# Nanobody mutations at the surface of a putative Bacteroides transcriptional regulator

The target was a putative transcriptional regulator from Bacteroides, and the sequence used may represent a single domain. The binding site was largely helical: one stretch ran from D96 to L108, and another presented F21, E24 and R28. Strand residues W10 and V38 and neighboring loops completed the surface.

Target sequence: MLTTTVHRHWYAVYVRHNTEFRVESWLREQGIEIYLPVQDVYREHAGKRIKVTKPVISGMLFVCLSRPELTIVEHAPNVHHFFSKRGTNAPLIIPDQQMADFRFMVDLSDTSILMVNEPIAPGTMVTVAKGSMQGIRGEMVKYESKYYIAVRLQELGCALVSVPVSYVRRG

Starting nanobody (VHH) sequence: QVQLVESGGGLVQPGGSLRLSCAASRSISVFAIMGWYRQAPGKERESVASHYSYGRTKYADSVKGRFTISRDNAKNTVYLQMNSLKPEDTAVYYCTTRLGRRDPPSWGQGTQVTVSS

Here is the predicted structure of the unmutated complex.
């Protein structure tokens, strides 16, 4: 008896600016597993603080696809193209562990996540040991003279969050 | 649409154990957050345990060390092992799942757990 396994991978896709939620809805209707990372930010408008939910990465969302499903996404309304592996036309595959760490960081962060697409030197692996962000795991890195916990997303870049150093432990 | 069905509730003496199961009607993404909530008579529904992808878990302080959440992706099932049960654990226990913060959660109908002599 033959068993067939369909391999699915996470990819990053560029979409038209300000259509991220619309594309998310359209892809979900097609039965495609999608992740649009968002955070709440507060703006002052006419003396009032207003909560606005916005994409962590403007113009980008993540999809978990088999090879044949790539065509569905490529032809979706408001979709531009996949983020490509460096030096190729092939879509960049983001390892499941990186996606899991990133999603966990987004879900638990109570401060803004900074996306950085320039190289960041590797840091020591740490875990947030206390506070509301307990369990966030990543590399302790230095960026613009400040320390952050970083989650890598291959060549796409790093997601950085600030956490008090006293809340963090190695491992 | 995913349907969640809890089972494994019942009547148990203080200090006893129960294992709750929650079966999903279809395959659930390994990245989905699955969890257990409970609602005791006269109280608001509260989070008990959450299972995140790749083995991360969170527990209410009142159940740490006594309850263990686990997930079997092949069976589309999440479990709650409840040990050293106390009368204050008496509640209806609800299973829930969601892909992410912006996705509406799905809820089961609940299963009653009663801890009394």
């Amino acid at each position: 008896m033959l068993t067939t396994t369909v391999h699915r991978h996470w990819y990053a896709v560029y979409v038209r600016h300000n259509t991220e939620f619309r594309v998310e809805s359209w892809l979900r209707e097609q039965g495609i597993e999608i992740y649009l990372p968002v955070q709440d930010v507060y703006r002052e408008h006419a003396g009032k603080r207003i909560k606005v939910t916005k994409p962590v990465i403007s113009g980008m969302l993540f999809v978990c696809l088999s090879r044949p499903e790539l065509t569905i996404v490529e032809h979706a309304p408001n979709v531009h193209h996949f983020f490509s592996k460096r030096g190729t036309n092939a879509p960049l595959i983001i390892p499941d562990q990186q996606m899991a760490d990133f999603r966990f960081m987004v879900d638990l962060s109570d401060t803004s996540i900074l996306m950085v697409n320039e190289p960041i030197a590797p840091g020591t692996m740490v875990t947030v040991a206390k506070g509301s962000m307990q369990g966030i795991r990543g590399e302790m890195v230095k960026y613009e003279s400040k320390y952050y916990i970083a989650v890598r997303l291959q060549e796409l870049g790093c997601a950085l969050v600030s956490v008090p150093v006293s809340y963090v432990r190695r491992g | 649409q995913v349907q969640l069905v809890e089972s494994g509730g019942g009547l148990v003496q203080p200090g006893g154990s129960l294992r709750l199961s929650c079966a999903a009607s279809r395959s659930i993404s390994v990245f989905a957050i699955m969890g257990w909530y409970r609602q005791a008579p006269g109280k608001e529904r509260e989070s008990v345990a959450s299972h995140y992808s790749y083995g991360r878990t969170k527990y209410a302080d009142s159940v740490k060390g006594r309850f263990t959440i686990s997930r079997d992706n092949a069976k589309n099932t999440v479990y709650l092992q409840m040990n050293s049960l106390k009368p204050e654990d008496t509640a209806v226990y609800y299973c829930t799942t969601r892909l992410g913060r912006r996705d509406p959660p799905s809820w089961g109908q609940g299963t009653q757990v009663t801890v009394s002599s």

Residues are numbered sequentially along each chain, without an antibody numbering scheme. All structures and changes in binding described here were computed, and none has been tested by experiment. Each mutant was built on the running best, initially the starting nanobody, and compared with it.

## The CDR2 and CDR3 surfaces

The first mutant combined Y52H in CDR2 with R98Q and R101L in CDR3, and predicted binding was much weaker. Binder Y52 had rested against target F104, binder R98 had made no lasting contact, and binder R101 had grazed target V38, Q39, D40 and D107. The mutant could not be placed reliably on the target, and the loss could not be assigned to any one mutation.

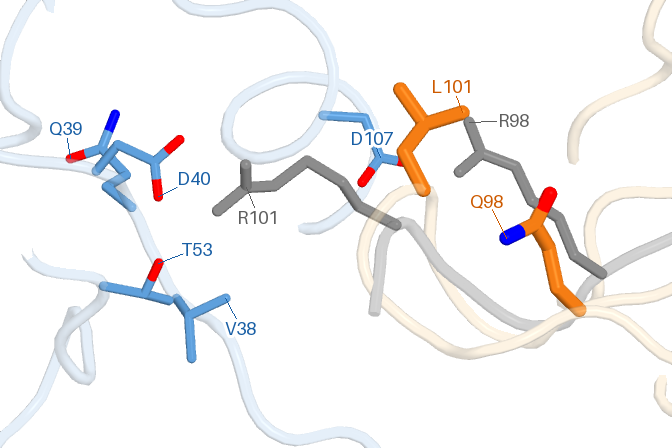
R101L and R98Q near target V38, Q39, D40, T53 and D107, with old side chains in gray, new ones in orange and target residues in blue. Here and below, any dashes link polar atoms that lie close in one sampled model; only those that persist from model to model count as bonds in the text.

Y54K, in CDR2, decreased predicted affinity. The tyrosine had hydrogen-bonded to target D96 and lain against both that residue and A100. Lysine might have paired with the aspartate, but no dependable binding mode emerged, suggesting that a flexible cation was a poor substitute for the phenolic ring.

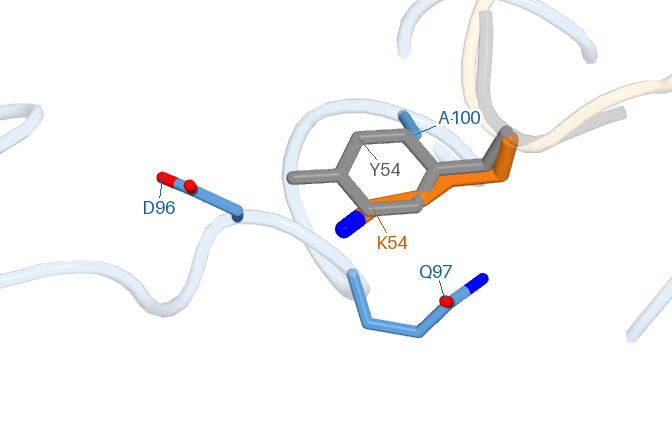
Y54K beside target D96, Q97 and A100.

Y52R was predicted to destabilize the complex severely. It replaced the aromatic neighbor of target F104 with a long, charged side chain and left the binder's placement uncertain. A compact ring probably suited this partly hydrophobic patch better.

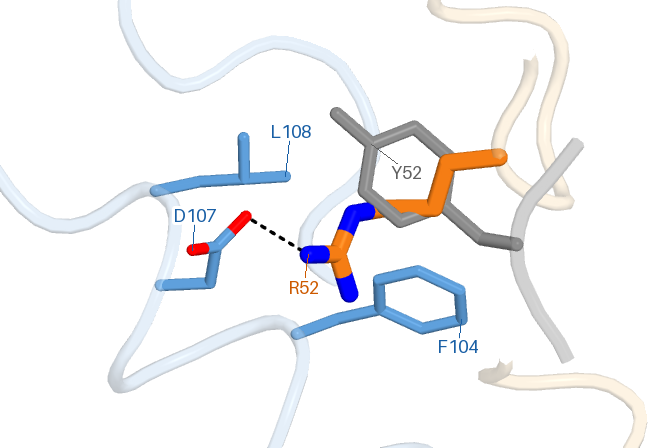
Y52R beside target F104, D107 and L108.

R102L, in CDR3, left predicted affinity essentially unchanged, and the running best was kept. The arginine had contacted target F21 and V38 and formed a salt bridge with E24, whereas leucine touched V38 and Q39. Binder R101 gained backbone-mediated hydrogen bonds with target D107, while binder Y54 lost its bond to target D96. These gains and losses may have offset one another.

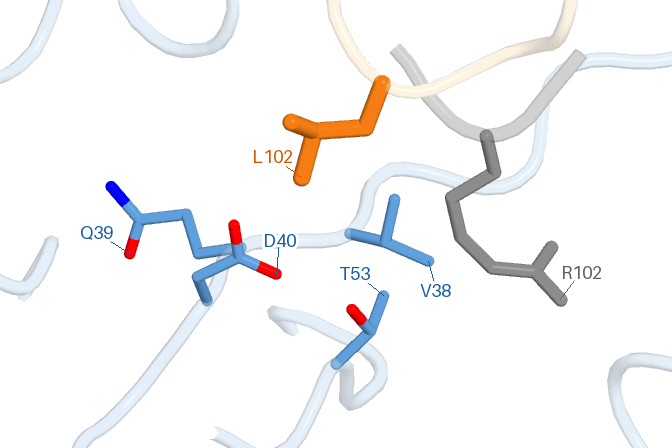
R102L near target V38, Q39, D40 and T53, with the old binder superimposed on the new pose.

With G100S, also in CDR3, the modelled interface improved greatly, and this mutant became the running best. Glycine had only brushed target R103, and serine made similarly light contact with target R28 and R103. The contacts did not explain so large a gain. Serine is less flexible than glycine and may have steadied the loop.

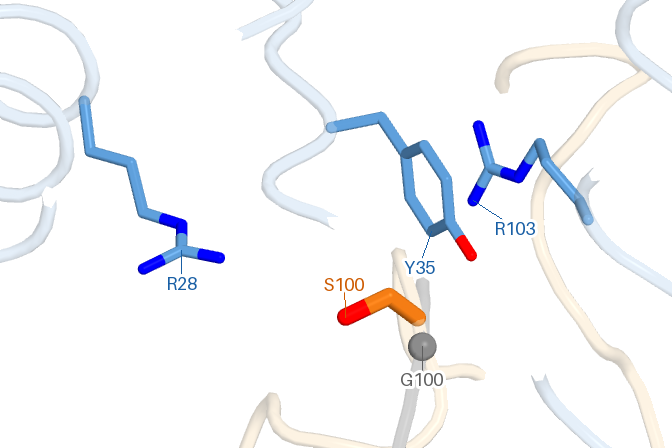
G100S near target R28, Y35 and R103.

## CDR1 and CDR2 along the target helix

S29D and F31K in CDR1, together with R56Y in CDR2, made predicted binding far weaker. Binder S29 had hydrogen-bonded to target E33, and binder F31 had sat among target W10, D96, M99, A100 and R103. Binder R56 had lain along target A100, D101 and F104, forming a salt bridge with D101. No reliable complex was obtained. An acid facing a glutamate, a charge in an aromatic site and a lost salt bridge were all plausible causes.

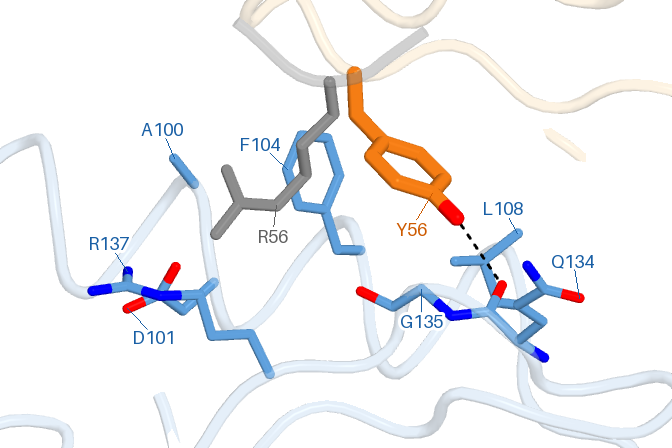
R56Y near target A100, D101, F104, L108, Q134, G135 and R137.

The conservative CDR2 mutant Y52F was predicted to bind worse. Phenylalanine preserved the contact with target F104, but binder R56 no longer lay against target D101. Because only a hydroxyl had been removed, a polar group on the ring appeared useful, although the tyrosine had shown no hydrogen bond to the target.

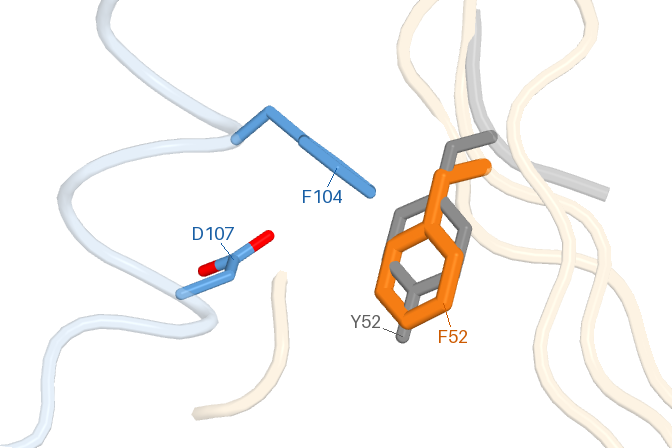
Y52F beside target F104 and D107.

Predicted affinity decreased sharply with Y54H, and the mutant had no well-defined position on the target. Histidine is aromatic and can form hydrogen bonds, but it is shorter than tyrosine. It may have been unable to reach target D96 while also covering A100.

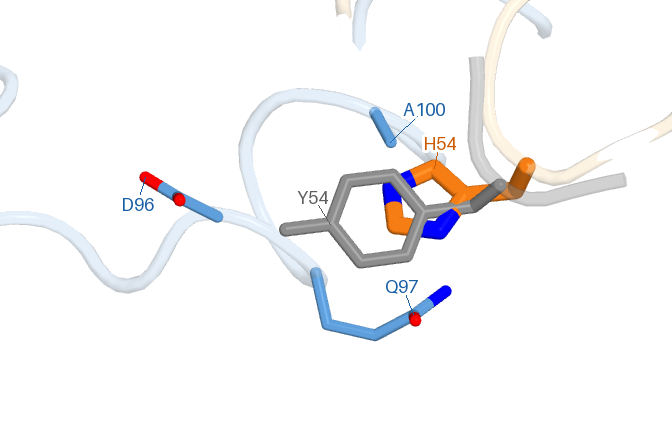
Y54H beside target D96, Q97 and A100.

The modelled interface deteriorated markedly with F31R in CDR1. Arginine still touched target W10 and formed a salt bridge with E33, but it approached the positive R8 and gave up the phenylalanine's contacts with D96, M99, A100 and R103. Binder S29 lost its hydrogen bond to target E33, and binder R56 its close fit against target D101. New contacts from binder Y52 to target D107 and from binder Y54 to target Q97 evidently did not make up for vacating the aromatic site.

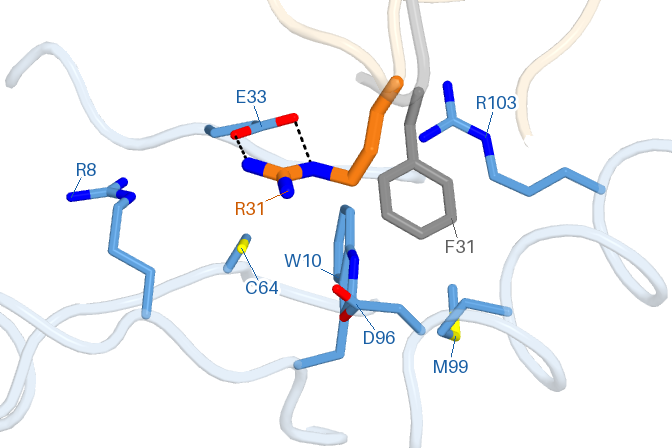
F31R among target R8, W10, E33, C64, D96, M99 and R103.

F31Y was predicted to destabilize the complex. The tyrosine hydrogen-bonded to target W10 and D96 and remained against W10, A100 and R103, but the ring's close contacts with D96 and M99 disappeared. Binder K58 and K64 also gained hydrogen bonds, to the target S132 backbone and Q134, respectively. A snug nonpolar fit at position 31 seemed to matter more than added polar bonds.

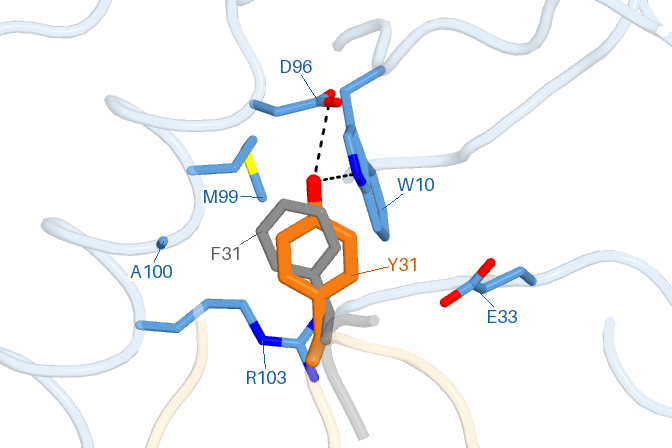
F31Y among target W10, E33, D96, M99, A100 and R103.

A mutant carrying S29N and F31D in CDR1 and R102K in CDR3 was predicted to bind much worse. Binder N29 did not retain the hydrogen bond to target E33, and binder D31 left the aromatic site to pair with target R28, near the similarly charged E33. Binder K102 kept the salt bridge to target E24 and touched F21 and T53. The nanobody moved, taking its Y54 from target D96 toward R103, F104 and D107 and breaking the backbone hydrogen bond from its L99 to target R103. Loss of F31 was a likely contributor, although the mutations were not separated.

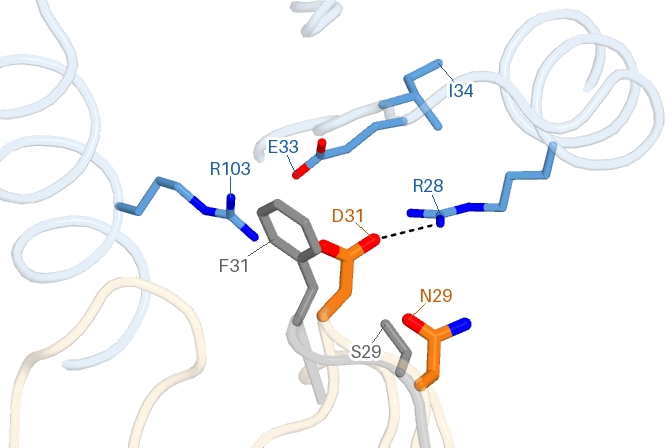
F31D and S29N near target R28, E33, I34 and R103, with the old binder superimposed on the new pose.

Predicted binding was weaker with Y54E in CDR2. Glutamate contacted target Q97 and A100 but lost the tyrosine's interactions with D96, as might be expected between two acids. Binder K58 gained a hydrogen bond to the target S132 backbone, apparently too little to compensate.

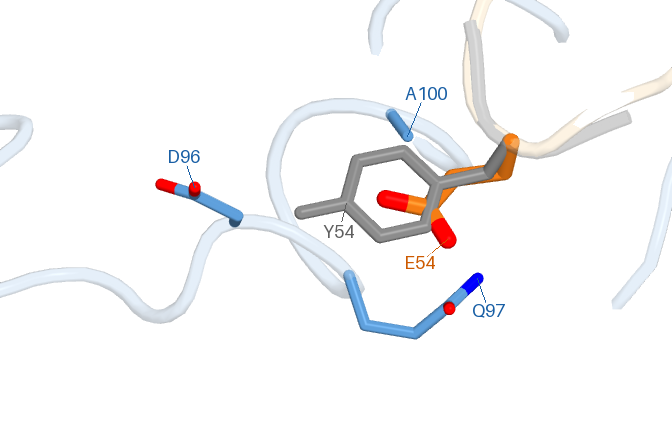
Y54E beside target D96, Q97 and A100.

F31E, Y52I and R102M, one in each CDR, together caused a large decrease in predicted affinity. They removed the ring beside target W10, the ring beside target F104 and the charge paired with target E24. The resulting complex was too uncertain to show which loss mattered most.

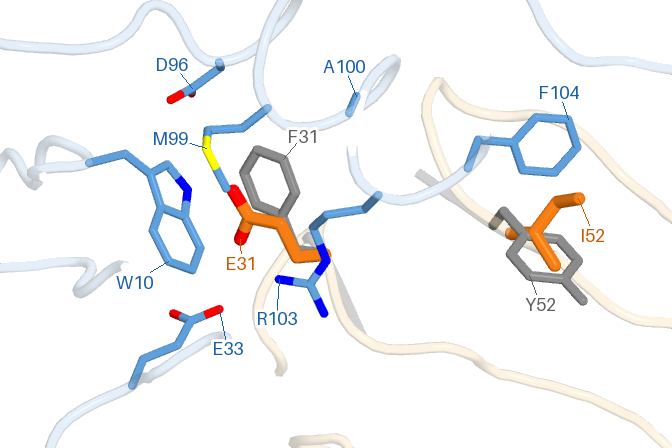
F31E and Y52I near target W10, E33, D96, M99, A100, R103 and F104, with the mutant superimposed on the earlier design's pose.

## Loop backbone and charged contacts

S100P, in CDR3, was predicted to destabilize the complex substantially. Serine had lain near target R28 and R103, whereas proline only skimmed D107 in a repositioned complex. Binder S29 lost target E33, binder F31 lost target W10 and D96, and binder Y54 moved against target R103 and F104. Proline restricts the backbone and lacks an amide hydrogen, so it may have imposed an unsuitable loop shape.

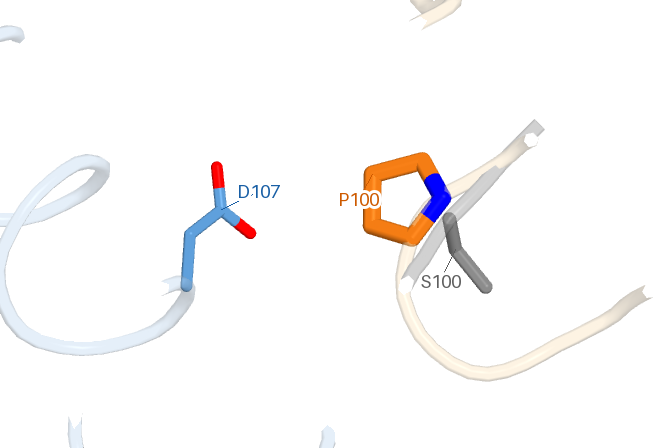
S100P near target D107, with the old binder superimposed on the new pose.

The CDR2 charge reversal R56E made predicted binding much weaker, and no trustworthy placement was found. Despite the nearby positive charge of target R137, the arginine had formed a salt bridge with target D101 and lain along A100 and F104. Glutamate probably turned the attraction to D101 into repulsion.

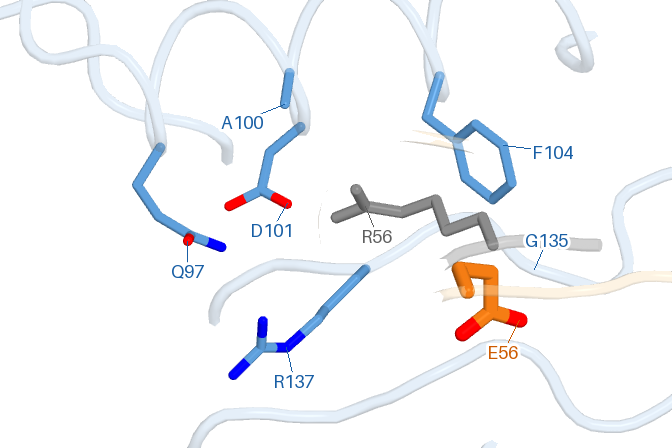
R56E near target Q97, A100, D101, F104, G135 and R137.

R102K on its own increased predicted affinity and joined G100S in the running best. Like arginine, lysine formed a salt bridge with target E24 and contacted F21 and V38, still close to the positive R28, but it also reached L36. Binder Y54 gained contact with target Q97, while binder D103 drew near the negative target E24. The slimmer lysine may have fitted the hydrophobic patch better while retaining the charge pair.

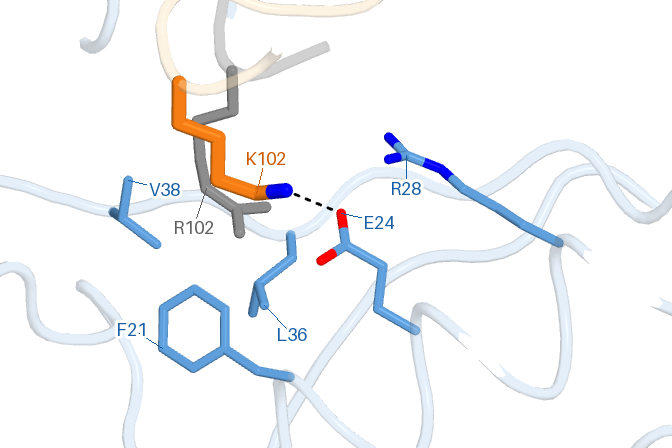
R102K among target F21, E24, R28, L36 and V38.

## Positions in and around the CDR1 and CDR2 contacts

V30I, in CDR1, had no appreciable effect on predicted binding and was not adopted. Neither valine nor isoleucine made a persistent contact with the target, consistent with the neutral result.

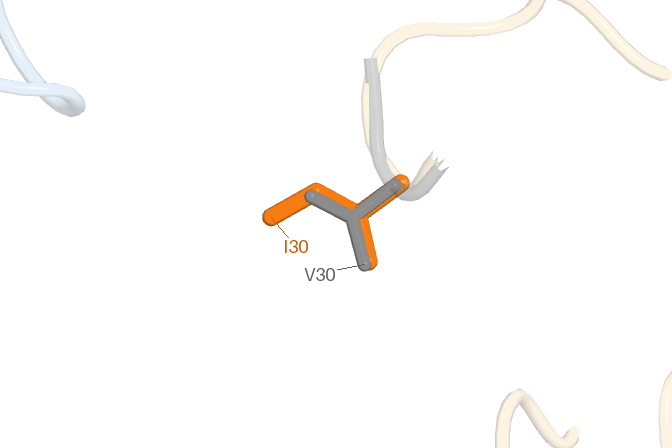
V30I, with no target residue near enough to be drawn.

When V30I was combined with Y52H and S53G in CDR2, the modelled interface improved, and all three entered the running best. Binder Y52 had by then been touching target F104, D107 and L108. Histidine kept F104 and D107 and added a hydrogen bond to the latter. Binder I30 stayed clear of the target, and binder G53 lost the serine's faint contact with target A100.

Elsewhere, the binder F31 backbone gained a hydrogen bond to target R103. Binder R56 gained a hydrogen bond to target Q97 and contact with A100 but lay less closely against D101, and binder K58 lost a hydrogen bond to the target Q134 backbone. V30I had been neutral alone, which pointed toward the CDR2 pair, but neither of those mutations was tested singly. Y52H had also appeared in the much poorer first mutant, so its value may depend on the accompanying residues.

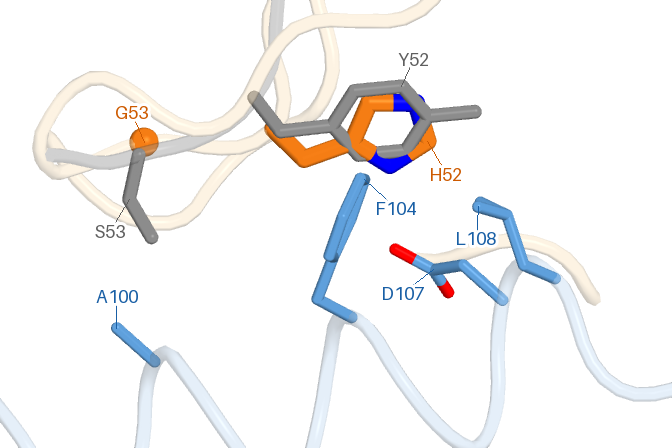
Y52H and S53G near target A100, F104, D107 and L108.

## The interface as a whole

The best design overall carried V30I, Y52H, S53G, G100S and R102K. It was predicted to bind far better than the starting nanobody, and its interface was modelled with confidence.

Final nanobody sequence: QVQLVESGGGLVQPGGSLRLSCAASRSISIFAIMGWYRQAPGKERESVASHHGYGRTKYADSVKGRFTISRDNAKNTVYLQMNSLKPEDTAVYYCTTRLSRKDPPSWGQGTQVTVSS

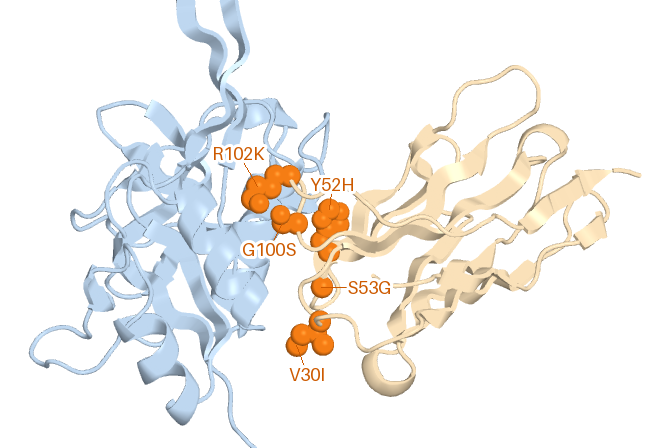
The final complex, with the target in pale blue, the binder in pale orange and side chains that differ from the start as orange spheres.

Along the target's D96–L108 stretch, the predictions favored phenylalanine at binder position 31, set against target W10, M99 and A100, and tyrosine at 54, reaching target D96. They favored arginine at 56, paired with target D101, and a ring with a polar group at 52, beside target F104 and D107. That ring was tyrosine or, in the company of I30 and G53, histidine.

In CDR3, they favored serine at 100, which finally rested against target Y35, and lysine at 102, which joined a salt bridge to target E24 with contacts to F21, L36 and V38. Supporting polar contacts linked binder S29 to target E33, binder L99 to target R103, binder R101 to the target V106 and D107 backbone, and binder D103 to target R28, although these positions were not varied singly.

The predictions disfavored charge or an added hydroxyl at binder position 31, arginine or phenylalanine at 52, every replacement tried at 54, an acid at 56 and proline at 100. New hydrogen bonds or salt bridges did not improve predicted binding when they came at the expense of the fit around F31.